Scientist: A tyrosine sits on a strand of our target, bacterial ferrous iron transport protein A, amid small and hydrophobic residues. The binder is a nanobody, numbered sequentially along its chain.

Target: MAPIPLSEAPLHRPVIVAGYAGEDFAIERFRELGFTLGTVLVVRRRAPLGGSFEVECRGLRIGVRAEEAATIYVLIPNGNGSH

Starting design: QVQLQESGGGLEQPGGSLRLSCATSGVTISRLVSGWYRQAPGKQRELVATFLSEVNIYYADFVEGRFTISRDNAKNTVYLQMNGLRPEDTAVYYCHAFKPPSGKPRVENYWGQGTQVTVSS

Computed backbone of the complex, before any changes:
């Protein structure tokens, strides 16, 4: 329900980009990747070692490092915040 | 002290209209991500609409153009105009706001108490 970091988003559920917690350079990079406010993302896979995430954006799968994913805040539209 | 107070709920017929208001105090609503969630009995709370910024507004797919979110920054108030109401819109509607972290990892998260919307079947 409450906004969460993308790194904590449940797999296979659409989430909405709602904010950034980071330096301006990181924010600019997210915008270049298409992770703009209001964009729907789906985390499809977490790497077994936990260092990266495969994020679907507009039908494309994009690799995102875990430390980057921790700085993007998202809303879950169907609000099973489950914890 | 931060408070979010919803009003404007009630009973309507299918196809009718309601305007929800969320009066806020203790925060400056223009600096927040703010919007509306709803929860029907036995269901999970779901996002209806939210201001992500001055130019970015999200609406859930089920809204289908029937609801409009707006904001009056001078009155520190967020609105939800609900048209074309359907029985499945019956729910408690909650105002929600949060301040995204800025430079530090801290999220300030605020909820109202809810206002009931009932659309007869």
């Amino acid at each position: 329900m409450a906004p969460i970091p993308l790194s904590e988003a449940p797999l296979h559920r659409p989430v909405i980009v709602a904010g950034y917690a980071g330096e301006d350079f990181a924010i600019e990079r997210f915008r270049e990747l298409g992770f703009t406010l209001g964009t729907v993302l789906v985390v499809r896979r977490r790497a077994p070692l936990g260092g990266s995430f495969e994020v679907e954006c507009r039908g494309l799968r994009i690799g995102v490092r875990a430390e980057e994913a921790a700085t993007i805040y998202v809303l879950i539209p169907n609000g099973n915040g489950s914890h | 002290q931060v408070q979010l107070q919803e009003s404007g709920g009630g009973l309507e017929q299918p196809g009718g209209s309601l305007r929800l208001s969320c009066a806020t105090s203790g925060v400056t609503i223009s600096r927040l991500v703010s919007g509306w969630y709803r929860q029907a009995p036995g269901k999970q709370r779901e996002l209806v609409a939210t201001f992500l910024s001055e130019v970015n507004i999200y609406y859930a797919d089920f809204v289908e153009g029937r609801f409009t979110i707006s904001r009056d920054n001078a009155k520190n108030t967020v609105y939800l105009q609900m048209n074309g109401l359907r029985p499945e819109d019956t729910a408690v509607y909650y105002c929600h706001a949060f301040k995204p972290p800025s430079g530090k990892p801290r999220v300030e998260n605020y909820w109202g108490q809810g206002t009931q919307v009932t659309v007869s079947s």

How do the two meet?

Colleague: The structures here are computed, so every effect on binding is a prediction rather than a measurement. That tyrosine, Y73, lies against the binder's CDR3 loop, which also covers target P3, A18 and A21. CDR2 rests on target I16, A18 and L37, while framework residue L47 meets target L75 and P77.

Scientist: What does S53G do in the binder's CDR2?

Colleague: Predicted binding is essentially unchanged. Serine only grazes target L37, as does glycine, so the hydroxyl seems to contribute little. Binder V33 gains contact with target A18, but the starting design stays as the working design.

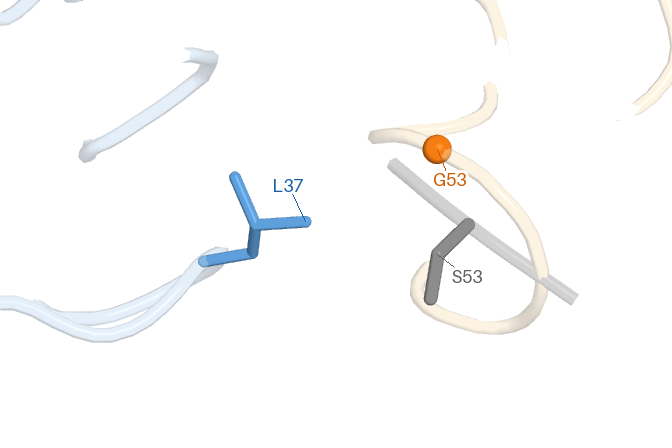
S53G beside target L37, with the old side chain in gray, the new one in orange and target residues in blue. Here and below, any dashes link polar atoms that lie close in one sampled model; some don't hold up in repeat predictions, and the text doesn't count them.

Scientist: And P100I, in CDR3?

Colleague: This variant is predicted to bind better and becomes the working design. Proline merely brushes target G19, whereas isoleucine settles against G19, A21 and Y73. Glycine and alanine leave room beside the tyrosine, which a branched hydrocarbon plausibly fills. Binder P101 gives up its own contact with A21.

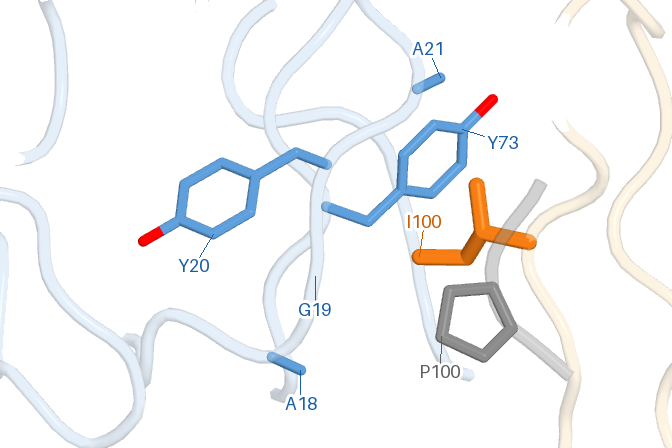
P100I with target A18, G19, Y20, A21 and Y73.

Scientist: What about I100T at the same position?

Colleague: Predicted binding is weaker. Threonine keeps target G19 and hydrogen bonds to the backbone of Y20, but lets go of A21 and Y73. Elsewhere, binder L47 loses its backbone hydrogen bond to target P77. The new polar bond apparently cannot repay the lost packing.

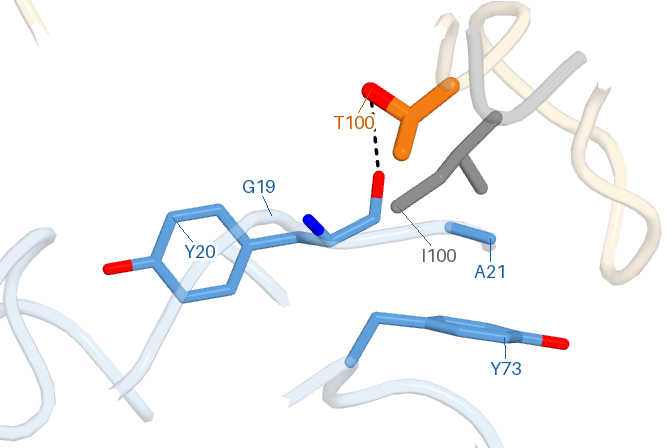
I100T with target G19, Y20, A21 and Y73.

Scientist: How does I100F compare with isoleucine?

Colleague: It is predicted to bind worse. The ring touches target G19 and Y73 but misses A21, and binder T50 and F98 both come off target L75. Shape probably matters as well as hydrophobicity, so isoleucine stays.

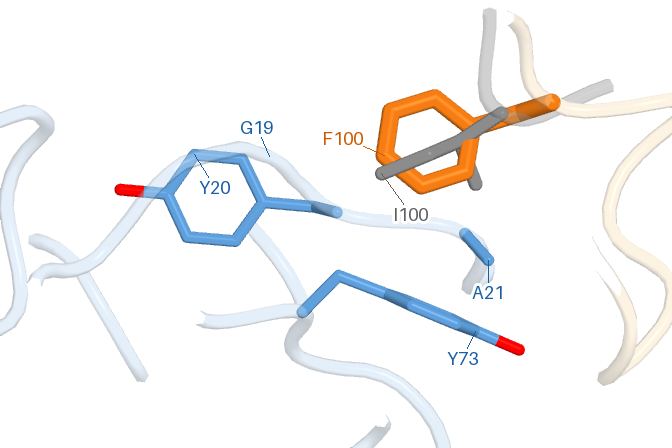
I100F with target G19, Y20, A21 and Y73.

Scientist: What happens with L52H in CDR2?

Colleague: Predicted binding is much weaker, and the binder has no reliable placement on the target. Leucine lies against target A18 and L37, both nonpolar. A flat, polar histidine ring is probably a poor match for them.

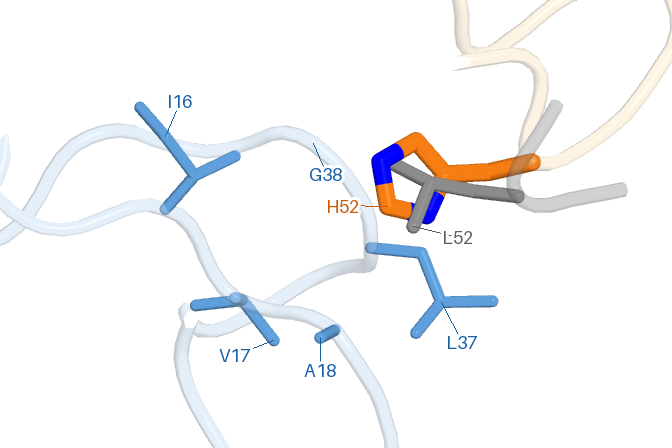
L52H with target I16, V17, A18, L37 and G38.

Scientist: And the CDR3 pair I100F/V107A?

Colleague: The pair is predicted to bind worse. Phenylalanine trades target A21 for A18, while shortening residue 107 keeps target Y73 but loses P3. The binder shifts, and its L47 leaves target P77 for a hydrogen bond with N78. Since I100F alone also weakens predicted binding, the alanine's share is unclear.

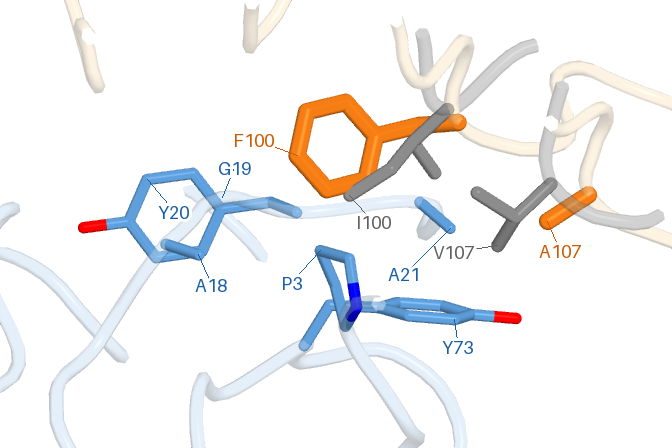
I100F/V107A with target P3, A18, G19, A21 and Y73.

Scientist: What does Y58K do in CDR2?

Colleague: It is predicted to bind far worse, with no dependable pose. The tyrosine lies across target I16 and P77. Lysine replaces that broad ring with a flexible, charged chain, which presumably covers these nonpolar residues poorly.

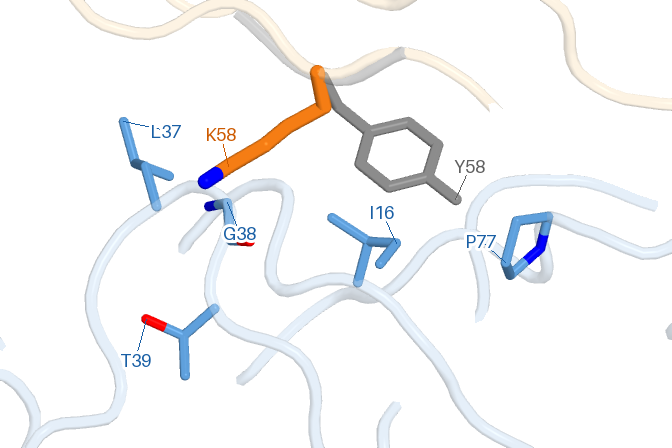
Y58K laid onto the earlier design's pose, with target I16, L37, G38, T39 and P77.

Scientist: How does T50K/N56F/F98W/P105W fare across the two loops?

Colleague: Predicted binding is far weaker, and the complex cannot be placed with confidence. In the working design, binder T50 touches target L75, N56 touches L37, F98 spans P3, A18 and L75, and P105 skims Y73. Every replacement is larger, so crowding is plausible, as is a cost for putting charge beside L75. No single substitution can be blamed.

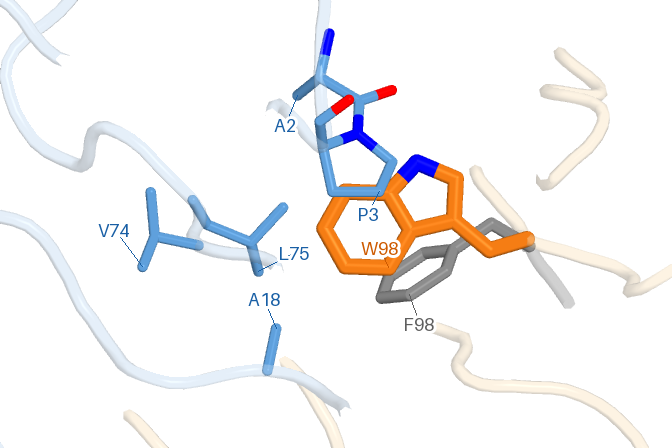
F98W from this variant, laid onto the earlier design's pose, with target A2, P3, A18, V74 and L75.

Scientist: What about S53Y in CDR2?

Colleague: That variant is predicted to bind much worse. Tyrosine makes fuller contact with target L37 than serine does, yet binder T50 loses target L75. These contacts hardly explain so large a drop, though with glycine tolerated, the position may lack room for a ring.

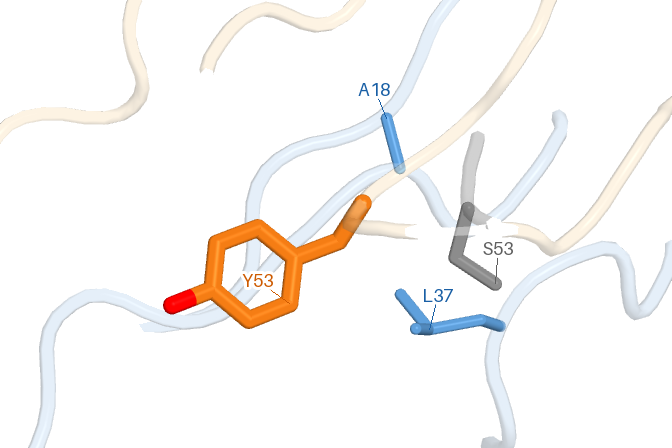
S53Y with target A18 and L37, the old binder laid onto the new pose.

Scientist: And T50I/F98W?

Colleague: Predicted binding is much weaker. Binder residue 50 still touches target L75, and residue 98 still meets P3, A18 and L75, so the contacts leave the result unexplained. Both side chains grow around the same leucine and may fit it less comfortably, but their effects cannot be separated.

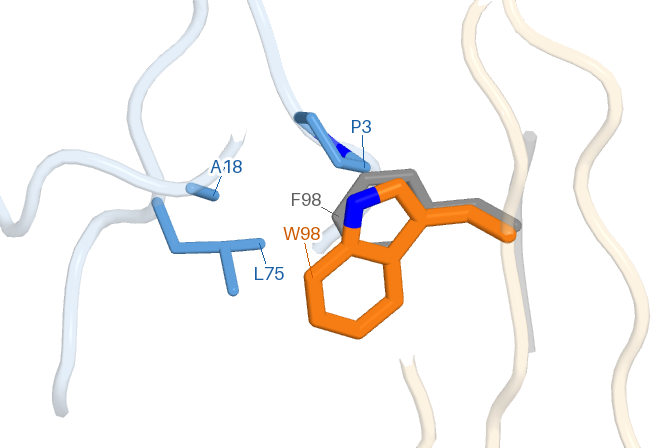
F98W from the T50I/F98W variant, with target P3, A18 and L75.

Scientist: What comes of K99R/S102R in CDR3?

Colleague: Predicted binding is stronger, and both substitutions enter the working design. Residue 99 has no lasting target contact as lysine or arginine. Residue 102 goes from none to a light touch on target A21, and binder H96 gains contact with target A2. These small differences do not clearly account for the gain or show which arginine matters.

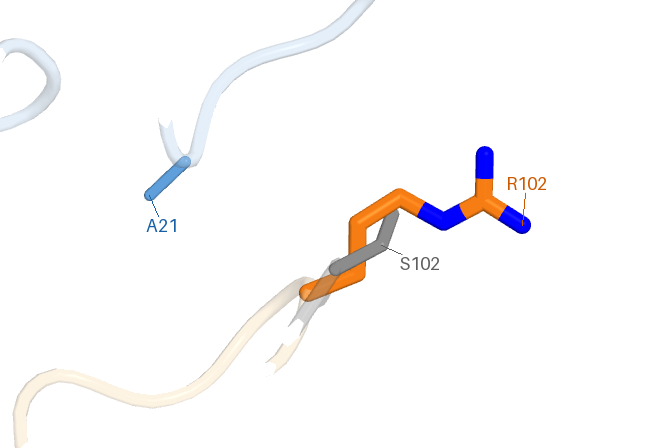
S102R from the K99R/S102R variant, beside target A21.

Scientist: What about L52A/I100V?

Colleague: It is predicted to bind far worse, and no trustworthy pose emerges. Both side chains shrink: binder L52 had covered target A18 and L37, and I100 had covered G19, A21 and Y73. Removing hydrophobic bulk from both loops probably leaves gaps, though either substitution could dominate.

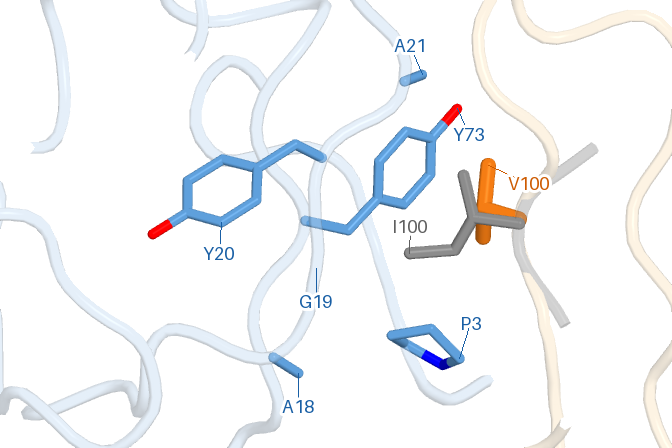
I100V from this variant, laid onto the earlier design's pose, with target A18, G19, Y20, A21 and Y73.

Scientist: How does I57K/I100F/R102P/R106T do?

Colleague: This combination is predicted to bind worse. Phenylalanine now reaches target G19, Y20, A21 and Y73, but residue 102 loses its touch on A21. Residue 57 stays out of contact, and T106 only skims target Y73. In the framework, binder Y37 gains target M1 while L47 loses P77. The result agrees with the other phenylalanine variants without isolating a cause.

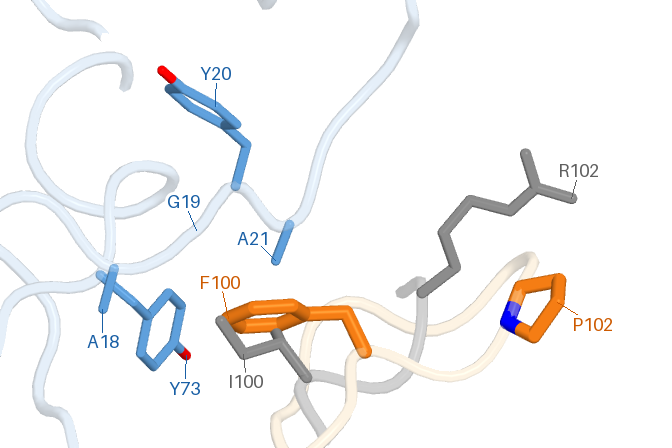
I100F and R102P from this variant, with target A18, G19, Y20, A21 and Y73.

Scientist: And V55G/N56V/P101L/P105N?

Colleague: Predicted binding is stronger, making this the working design. Where proline only skimmed target Y73, N105 hydrogen bonds to it through both side chain and backbone, bonds to the backbone of target A70, and rests on A21. Binder V56 keeps target L37, while residues 55 and 101 make no lasting contact.

Other residues adjust too. Binder E54 forms a salt bridge with target R31 and touches L37, and I100 adds Y20, although binder L52 loses L37 and F98 loses A18. In this design, binder R102 also pairs with target D24 and hydrogen bonds to the backbone of G22. The asparagine is an appealing explanation, but the gain belongs to the whole set.

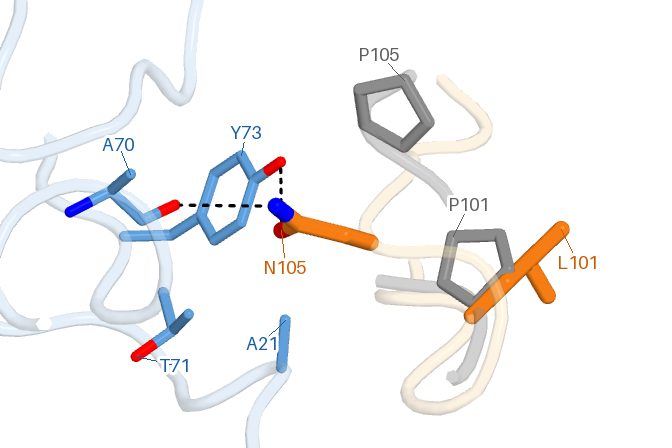
P105N and P101L from this variant, with target A21, A70, T71 and Y73.

Scientist: What does Y58F/I100T/R102S/N109S do?

Colleague: It is predicted to bind worse. F58 keeps the tyrosine's contacts with target I16 and P77, and T100 drops target G19 while bonding to the Y20 backbone. S102 loses arginine's hold on target A21, G22 and D24, and S109 loses asparagine's hydrogen bond to the target A2 backbone. The bridge from binder E54 to target R31 goes too. Those polar losses may add to the cost already seen for I100T alone.

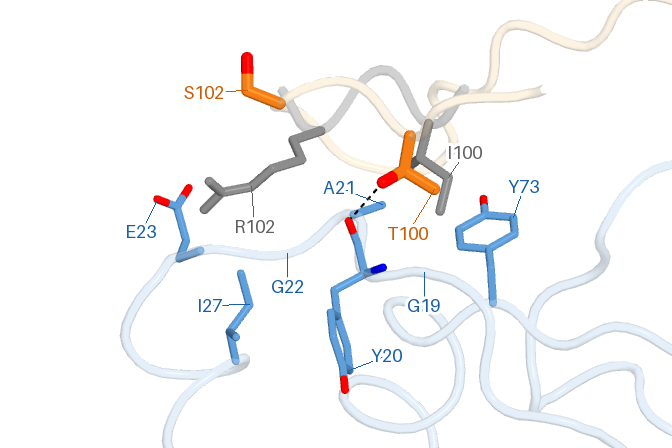
I100T and R102S from this variant, with target G19, Y20, A21, G22 and Y73.

Scientist: What about V107N in CDR3?

Colleague: Predicted binding is far weaker. Valine lies against target P3 and Y73, whereas asparagine keeps Y73, adding a hydrogen bond, but abandons P3. Binder T50, I100 and N105 also lose some packing. New hydrogen bonds to the backbone of target M1 and A18 do not compensate, suggesting that this spot needs a nonpolar side chain.

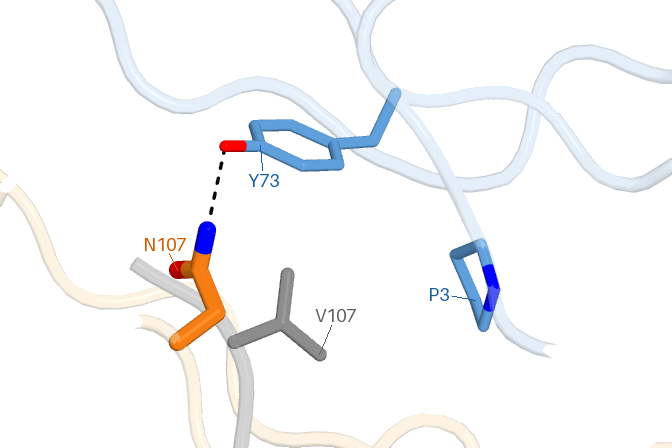
V107N with target P3 and Y73.

Scientist: And E54T/V56G/F98W/R106I?

Colleague: The variant is predicted to bind much worse. T54 loses the salt bridge to target R31 and only brushes L37, while G56 leaves L37 altogether. W98 adds target A18 to its P3 contact, and residue 106 skims Y73 as before. Binder L52 regains target L37, but T50 loses L75. The lost bridge, the thinner packing and the bulky tryptophan could each contribute.

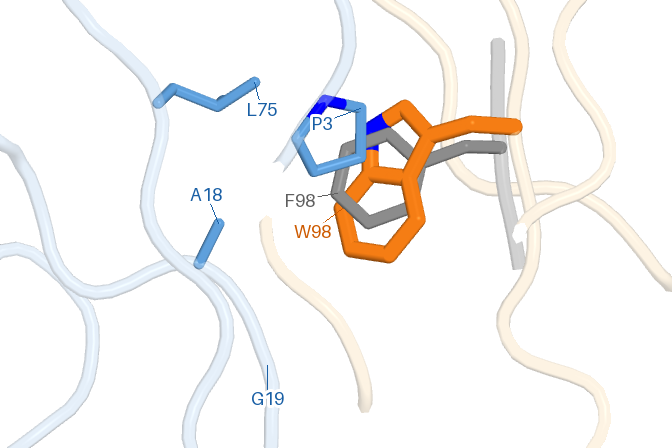
F98W from this variant, with target P3, A18, G19 and L75.

Scientist: Which design is best overall?

Colleague: The one carrying V55G/N56V/K99R/P100I/P101L/S102R/P105N. It is predicted to bind far better than the start, and its modelled interface is confident.

Final design: QVQLQESGGGLEQPGGSLRLSCATSGVTISRLVSGWYRQAPGKQRELVATFLSEGVIYYADFVEGRFTISRDNAKNTVYLQMNGLRPEDTAVYYCHAFRILRGKNRVENYWGQGTQVTVSS

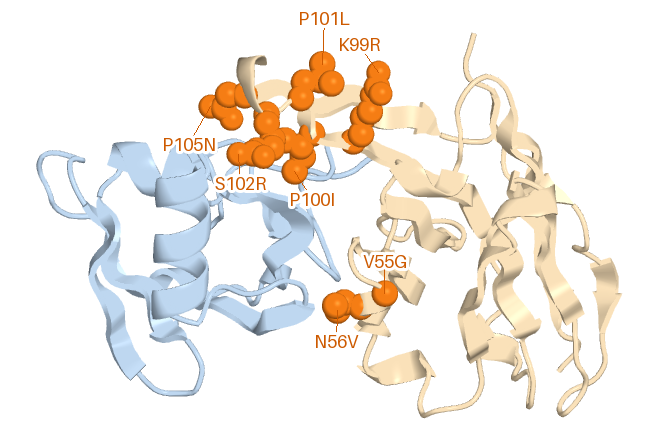
The whole final complex, with the target in pale blue, the binder in pale orange and side chains that differ from the start as orange spheres.

Scientist: So what does this target want from a binder?

Colleague: The predictions favor closely fitted nonpolar side chains. Single substitutions support isoleucine at binder position 100 over target G19, A21 and Y73, valine at 107 against P3 and Y73, leucine at 52 on A18, and an aromatic ring at 58 over I16 and P77. Binder L47, T50, V56 and F98 complete the packing on target P77, L75, L37 and P3.

Around that core, the favored design has polar partners: binder E54 for target R31, R102 for D24, N105 for A70 and Y73, and H96 and N109 for the A2 backbone. Their separate contributions remain untested.

The predictions favor keeping position 53 small and avoiding histidine at 52, lysine at 58 and phenylalanine at 100. Every variant with tryptophan at 98 fares much worse, though it never appears alone. At 100 and 107, trading fitted hydrophobic packing for a hydrogen bond weakens predicted binding.